# Substitutions in a nanobody against an archaeal MazG domain

The starting design is a 118-residue nanobody modelled against a helical surface of an archaeal MazG nucleotide pyrophosphohydrolase domain protein. All structures and binding effects described here are computed, not measured.

Target sequence: MELERFQQEMAKRFAEFDRESGPFFLMTVLTAELGELAEAVKNDDPTGVSEELADLIFTAVSIANIYGINLSKALSEKYLDRNIKEISNEWKEPYLGKRAERL

Starting nanobody: QVQLQESGGGLVQAGGSLRLSCAASGYLSSRYPAGWYRQAPGKEREFVAAILDEAFTYYADSVKGRFTISRDNAKNTVYLQMNSLKPEDTAVYYCAAVPIKGYYPLYWGQGTQVTVSS

Backbone model:
């Protein structure tokens, strides 16, 4: 299943959950899922990693739906439609330039 | 199945304080996301505060600095300490929770009335 199609199905099925929860509560849920993923990685639990990654992505998609963000488009514009050198240089200019001066 | 029960609402003068409790029964993980929402007459339900633990809390701007969310995991209870209450805080307050595993659907309490008089 493609990401855009998954996101659309979630919007249909979970619109009420997203609206009732709101972005701040969903950030609390996302933080909890991140903690569960960290525990699964620490324990070298591949089944747990798979489950918590799915929960993490599900919650992130819920947040994206609240803001009306097309995730497939956002990911493509940020990481796939631009070459990685351009992205790295933009990140590097405002941040790593200062660190390089100190070294 | 999870049931949530709020308590501690009532009538209070502006500038006063109240402490709401939300006791959870049924199966929840040891660290469940929880929050408080409120609904004034004729308005939509709005977010007030959320907690995972002491390090991860969120507040609506309208209550930041006045309200404090906390929890006691041994009692499966979430609290909302409401200080410096204003008439605009008048609402039915609802607690909400999601178990970490299988966290859908969102569980709601029945609500407790808070009335702040001038």
């Amino acid at each position: 299943m493609e990401l855009e199609r998954f996101q659309q199905e979630m919007a249909k099925r979970f619109a009420e959950f997203d609206r009732e929860s709101g972005p701040f509560f969903l950030m609390t849920v996302l933080t909890a899922e991140l903690g569960e993923l960290a525990e699964a990685v620490k324990n070298d639990d591949p089944t747990g990693v798979s489950e918590e990654l799915a929960d993490l992505i599900f919650t992130a998609v819920s947040i994206a739906n609240i803001y009306g963000i097309n995730l497939s488009k956002a990911l493509s514009e940020k990481y796939l439609d631009r070459n990685i050198k351009e992205i790295s240089n933009e990140w590097k200019e405002p941040y790593l330039g200062k660190r390089a001066e100190r070294l | 199945q999870v049931q949530l029960q709020e308590s501690g609402g009532g009538l209070v003068q502006a500038g006063g304080s109240l402490r709401l409790s939300c006791a959870a029964s049924g199966y929840l993980s040891s660290r469940y996301p929880a929050g408080w929402y409120r609904q004034a007459p004729g308005k939509e339900r709005e977010f007030v505060a959320a907690i995972l633990d002491e390090a991860f809390t969120y507040y609506a701007d309208s209550v930041k600095g006045r309200f404090t969310i906390s929890r006691d995991n041994a009692k499966n209870t979430v609290y909302l300490q409401m200080n410096s209450l204003k008439p605009e805080d008048t609402a039915v307050y609802y607690c909400a929770a999601v178990p970490i595993k299988g966290y859908y659907p969102l569980y709601w309490g029945q609500g407790t009335q808070v009335t702040v008089s001038s």

Numbering is sequential along each chain rather than by an antibody scheme. The nanobody's P33, F47, A50, V98 and L106 surround target F25, while its CDR2 lies along target F24, M27, T28, T31 and A32. Binder Y104 meets target F14 and F17, and framework Y37 hydrogen-bonds to the backbone of target S21. Binder R31 and K101 form salt bridges with target E36 and E52, respectively.

Each trial modifies the running best, initially this design, and is compared with it.

## Trial 1: F56N

Binder F56 in CDR2 rests against target T31. Replacing it with asparagine leaves predicted affinity about the same, and the substitution is not kept. N56 only grazes that threonine, suggesting that the ring contributes little.

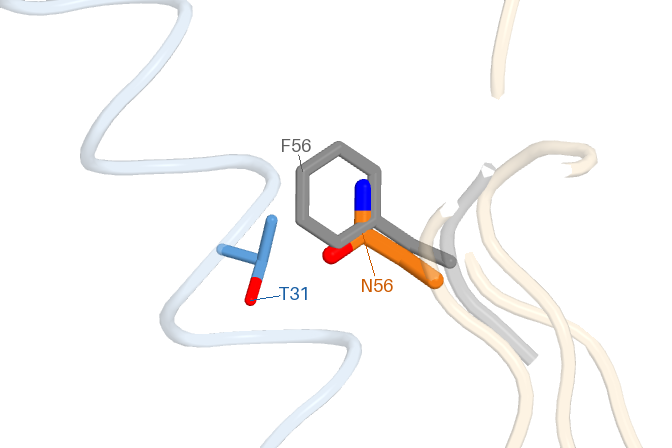
F56N beside target T31, with the old side chain gray, the new one orange and target residues blue. Throughout, dashed lines are the polar contacts of just the one model drawn; the text goes by what most predictions agree on, which may be fewer bonds.

## Trial 2: V98F/P105T

In CDR3, V98 contacts target F25, while P105 has no consistent partner. The variant is a better predicted binder and becomes the running best. F98 spans target F17, F25 and V29, whereas T105 only brushes F17. An aromatic ring suits this hydrophobic cluster and is the likelier contributor, although the substitutions are not separated.

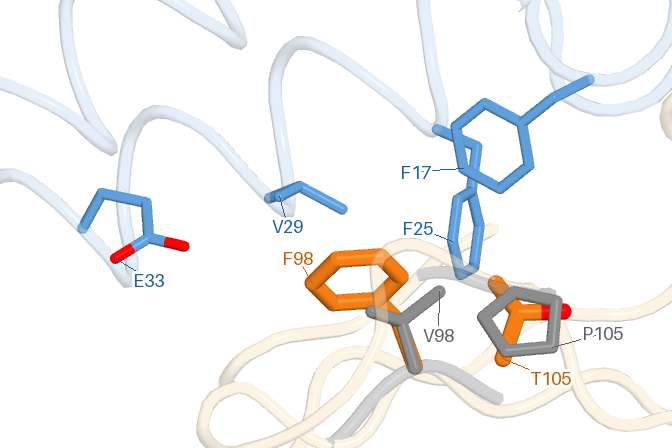
V98F/P105T with target F17, F25, V29 and E33.

## Trial 3: G35S

G35 in CDR1 lies at the fringe of target F25. Predicted affinity is lower with serine, so glycine stays. S35 presses against F25, but binder Y37 loses that contact, and binder K101 gains a salt bridge to target E36. Even a small polar side chain may crowd the ring.

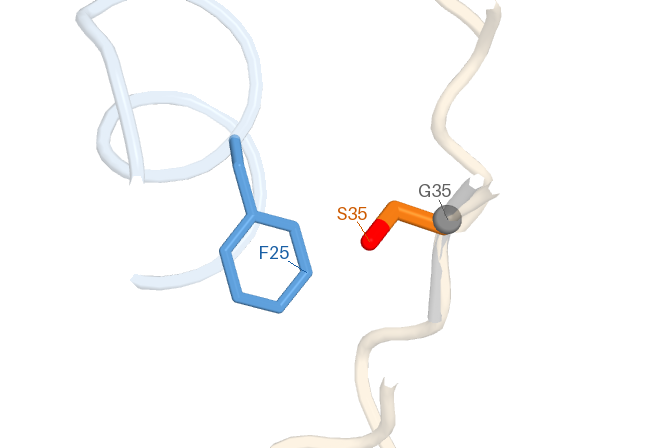
G35S beside target F25.

## Trial 4: P33V/F56N/Y58N/I100R

P33 in CDR1 contacts target F25, T28, V29 and A32. In CDR2, F56 covers target M27, T28 and T31, and Y58 meets target F24 and M27. I100 in CDR3 has no lasting contact. Together the substitutions give a predicted gain, and all are carried forward.

V33 retains target F25, T28 and V29, N56 retains target T31, and N58 hydrogen-bonds to target T28. R100 reaches target A32 and forms salt bridges with E33 and E36. The new polar pairings look complementary, but this trial cannot assign credit.

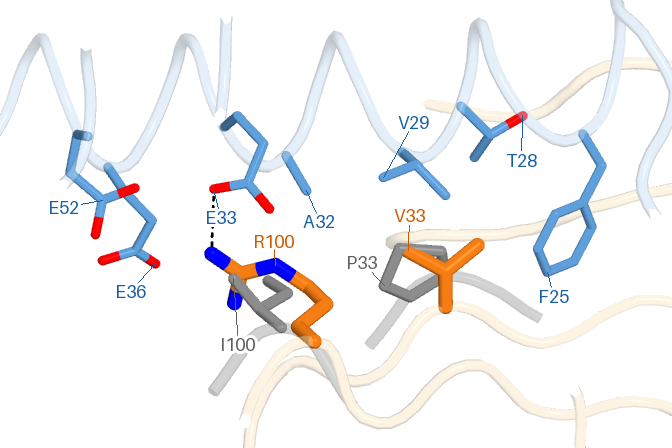
P33V and I100R with target F25, T28, V29, A32, E33, E36 and E52.

## Trial 5: I51V

I51 in CDR2 makes only glancing contact with target T28. Valine brings no clear predicted change and is not adopted. The contact remains marginal, so the missing methyl group probably matters little.

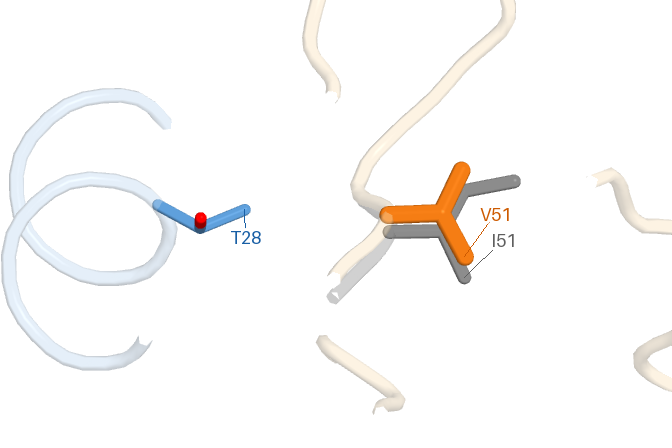
I51V beside target T28.

## Trial 6: R100I

This reversion removes the arginine that touches target A32 and pairs with E33 and E36. Predicted affinity is essentially unchanged, and R100 stays. I100 contacts target A32 and E36 without salt bridges, while binder Y104 and L106 pick up target F17. The bridges appear dispensable, perhaps because water competes for the charges. This points to the other substitutions in trial 4, particularly P33V or Y58N, as the source of that gain.

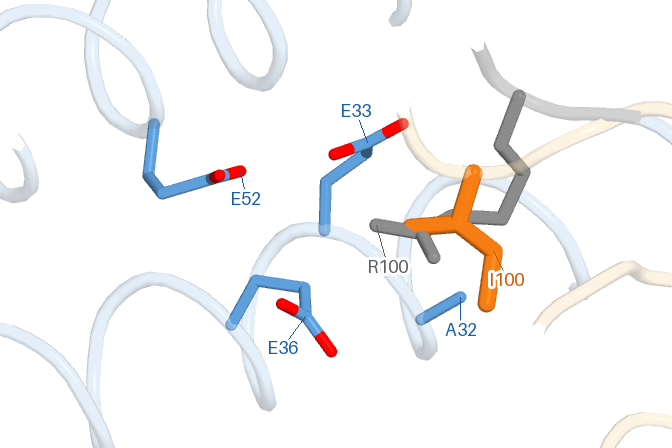
R100I with target A32, E33, E36 and E52.

## Trial 7: F98D

Binder F98 sits among target F17, F25 and V29. Aspartate causes a large predicted loss and is discarded. The variant cannot be placed reliably on the target. Removing the ring and introducing a charge into a hydrophobic cluster are both likely to be costly.

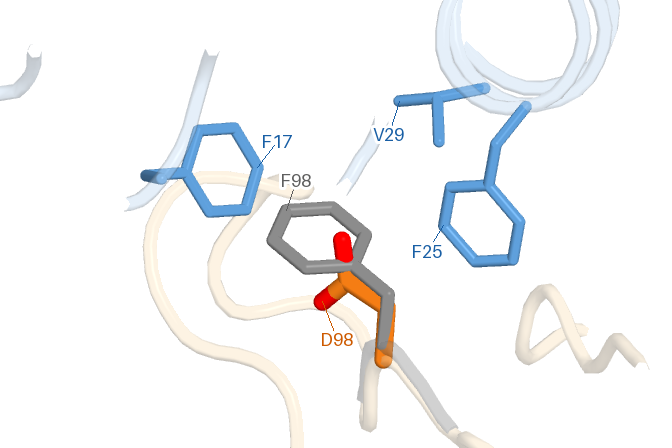
F98D laid onto the earlier design's pose, with target F17, F25 and V29.

## Trial 8: R100D

Here the charge of binder R100, which pairs with target E33 and E36, is reversed. The variant is a comparable predicted binder, and the running best stands. D100 lies near the like charge of target E36, and binder W108 loses target E20. Tolerance of basic, hydrophobic and acidic residues suggests that little depends on position 100.

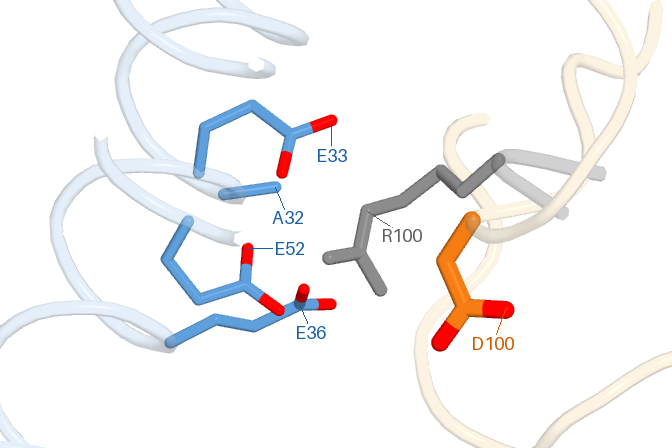
R100D with target A32, E33, E36 and E52.

## Trial 9: A50L/N58R/F98D/R100S

Binder A50 contacts target F25 and T28, and N58 hydrogen-bonds to the latter. Binder F98 occupies the hydrophobic cluster, and R100 pairs with the target's glutamates. Predicted affinity is far lower, and nothing is retained. No dependable binding arrangement emerges. Because F98D alone has the same effect, the other substitutions cannot be judged.

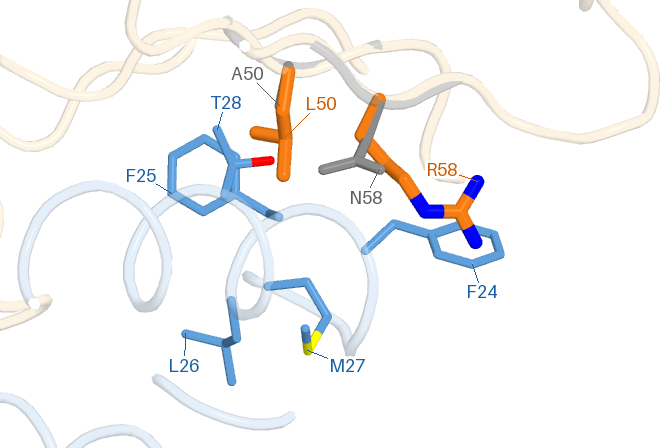
A50L and N58R laid onto the earlier design's pose, with target F24, F25, L26, M27 and T28.

## Trial 10: Y104P

Y104 in CDR3 contacts target F14 and F58 and hydrogen-bonds to target D55. Proline yields higher predicted affinity and joins the running best. P104 keeps both phenylalanines without the hydrogen bond, while binder Y103 gains target F14 and binder L106 gains target F17. Proline may hold the loop in a shape that fits these rings.

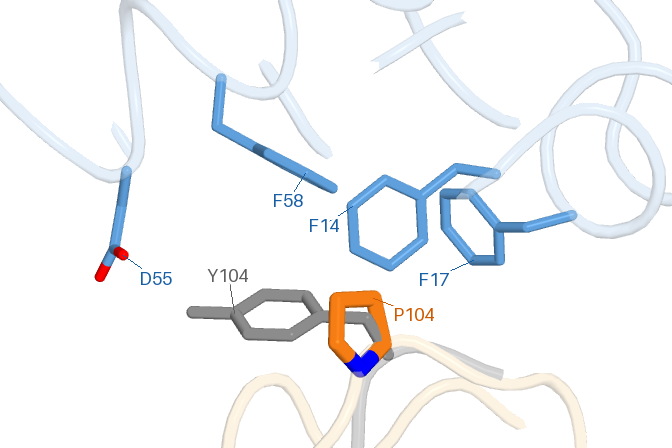
Y104P with target F14, F17, D55 and F58.

## Trial 11: G35S

Binder G35, still in marginal contact with target F25, again becomes serine, now in the updated design. The result is a much poorer predicted binder, which is dropped. As S35 meets F25, binder Y37 and A50 lose it, and binder L52 loses target T31. The repeated loss supports the idea that glycine leaves necessary room.

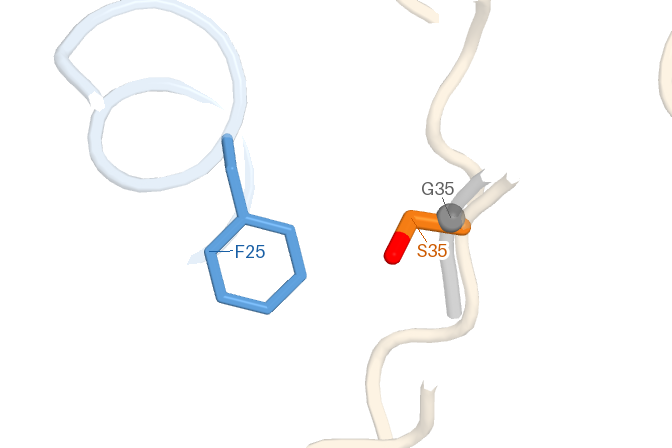
G35S next to target F25.

## Trial 12: T105P/L106I

In CDR3, T105 skims target F17, while L106 contacts target F17, E20, S21 and F25. A large predicted loss follows, and neither substitution is kept. P105 makes no persistent contact, and both I106 and binder W108 lack contact with target E20. Consecutive prolines followed by a β-branched residue may distort the loop, but either substitution could be responsible.

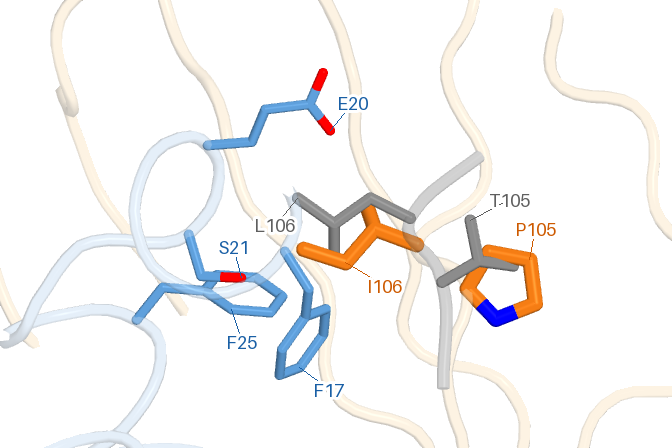
T105P/L106I with target F17, E20, S21 and F25.

## Trial 13: L52I/T105S

L52 in CDR2 lies against target T31 and A32, and binder T105 lightly touches target F17. Predicted affinity holds level, so the running best is unchanged. I52 adds target T28, but binder N56 loses target T31, and S105 behaves like threonine. These conservative replacements seem merely to redistribute contacts.

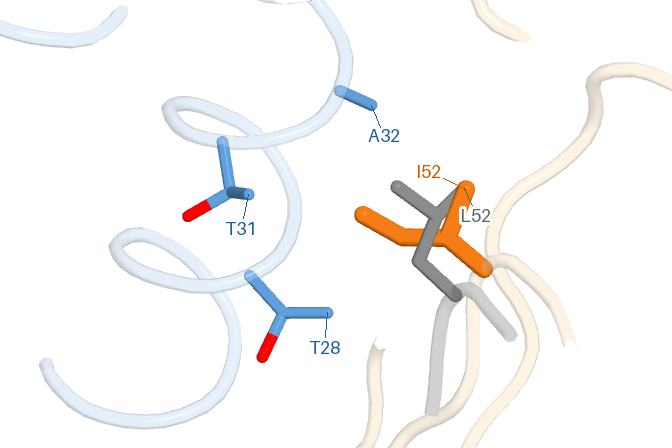
L52I with target T28, T31 and A32.

## Trial 14: F98L/R100L

Binder F98 contacts target F17, F25 and V29, while R100 touches target A32 and pairs with E33 and E36. With leucine at both positions, predicted affinity is much lower, and the pair is rejected. L98 keeps the same partners, whereas L100 retains only A32. Given the earlier tolerance at position 100, F98L is the likelier cause, though it is not tested alone. Leucine may fill the cluster less well than a flat ring.

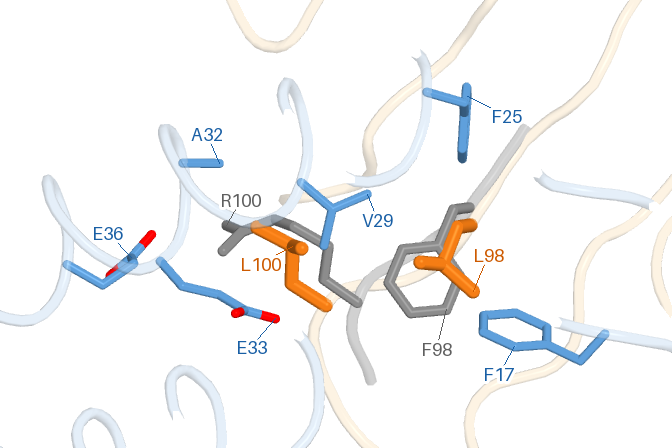
F98L/R100L with target F17, F25, V29, A32, E33 and E36.

## Trial 15: A34M

A34 in CDR1 has only slight contact with target F25. Methionine produces a predicted gain and is carried forward. M34 is no more engaged with F25, but binder S30 now hydrogen-bonds to target E36, and binder R31 to the backbone of target G35. The effect is probably indirect: this position usually faces the nanobody core, where a larger side chain could reposition CDR1.

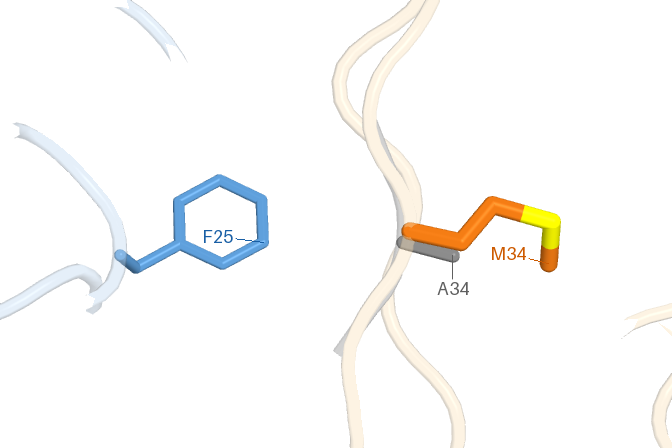
A34M beside target F25.

## Trial 16: L52A

Binder L52 contacts target T31 and A32. Shortening it to alanine gives an equivalent predicted binder, and leucine stays. A52 only skirts target T28 and A32, and the recent CDR1 hydrogen bonds disappear. Binder R31 gains a salt bridge to target E52, and binder N56 a hydrogen bond to the backbone of target T28, which may compensate.

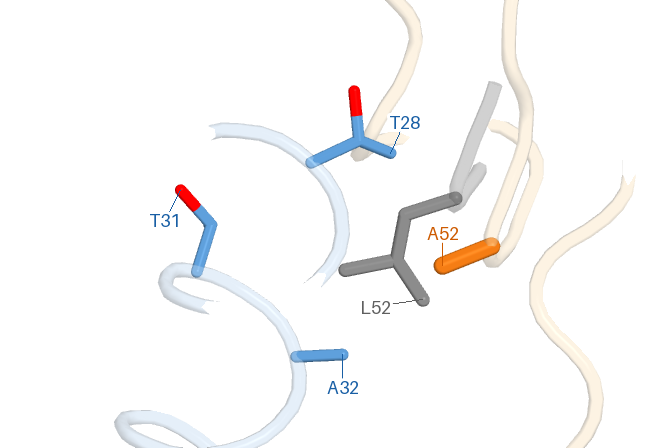
L52A with target T28, T31 and A32.

## Trial 17: N58D

N58 in CDR2 hydrogen-bonds to target T28. Aspartate makes predicted affinity far lower and is not kept. The modelled complex is too uncertain to define contacts. Aspartate resembles asparagine in shape but is charged and lacks a side-chain hydrogen-bond donor, which may suit it poorly to the surface around target F24, M27 and T28.

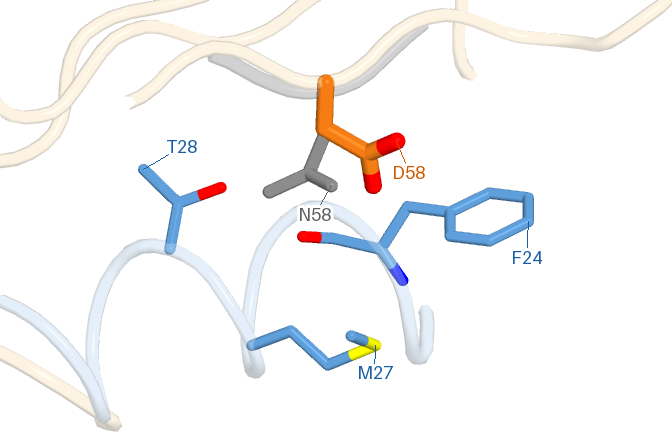
N58D laid onto the earlier design's pose, with target F24, M27 and T28.

## Trial 18: V33I/I51W/P104L/T105S

Binder V33 contacts target F25, T28 and V29, and P104 meets target F14 and F58. Binder I51 and T105 graze target T28 and F17, respectively. The combination is a far poorer predicted binder and is set aside.

I33 and S105 keep their predecessors' partners, W51 finds none, and L104 trades both phenylalanines for a faint contact with target F17. The hydrogen bonds from binder S30 and R31 also vanish. Losing the proline or accommodating a bulky tryptophan could explain the result, but neither is isolated.

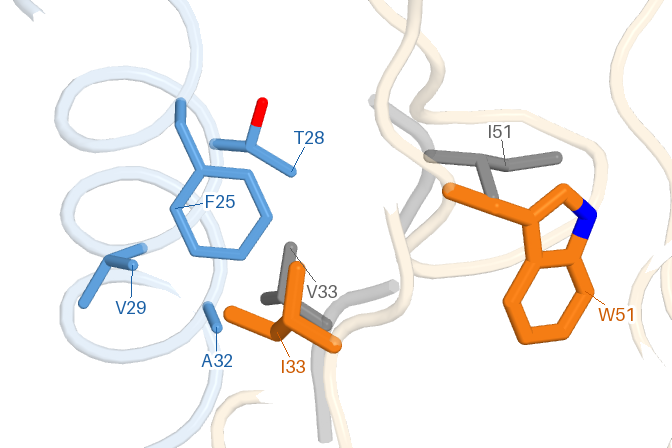
V33I and I51W with target F25, T28, V29 and A32.

## Final design

The best design overall comes from trial 15 and carries P33V/A34M/F56N/Y58N/V98F/I100R/Y104P/P105T. Its predicted affinity is far higher than that of the start, and its interface is modelled with confidence.

Final nanobody: QVQLQESGGGLVQAGGSLRLSCAASGYLSSRYVMGWYRQAPGKEREFVAAILDEANTNYADSVKGRFTISRDNAKNTVYLQMNSLKPEDTAVYYCAAFPRKGYPTLYWGQGTQVTVSS

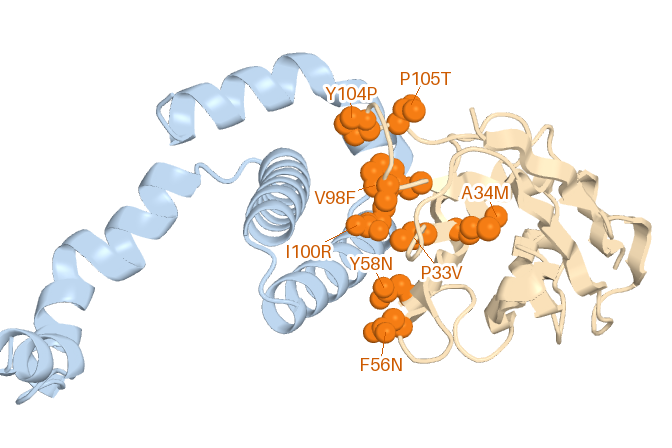
The final complex, with the target pale blue, the binder pale orange and side chains that differ from the start as orange spheres.

## What the predictions favor

The predictions favor close hydrophobic packing around target F17, F25 and V29, with phenylalanine at binder position 98 and glycine at 35. Binder V33, Y37, F47, A50 and L106 complete this patch. They also favor proline at binder 104 against target F14 and F58, neutral asparagine at 58 beside target T28, and methionine at 34, apparently to support CDR1.

Binder positions 52, 56 and 100 tolerate varied side chains, and the salt bridges from 100 bring no clear predicted benefit. The substitutions to avoid are aspartate at binder 58 or 98 and serine at 35. F98L, P104L, I51W and T105P/L106I also warrant caution, although their predicted losses arise only in combinations.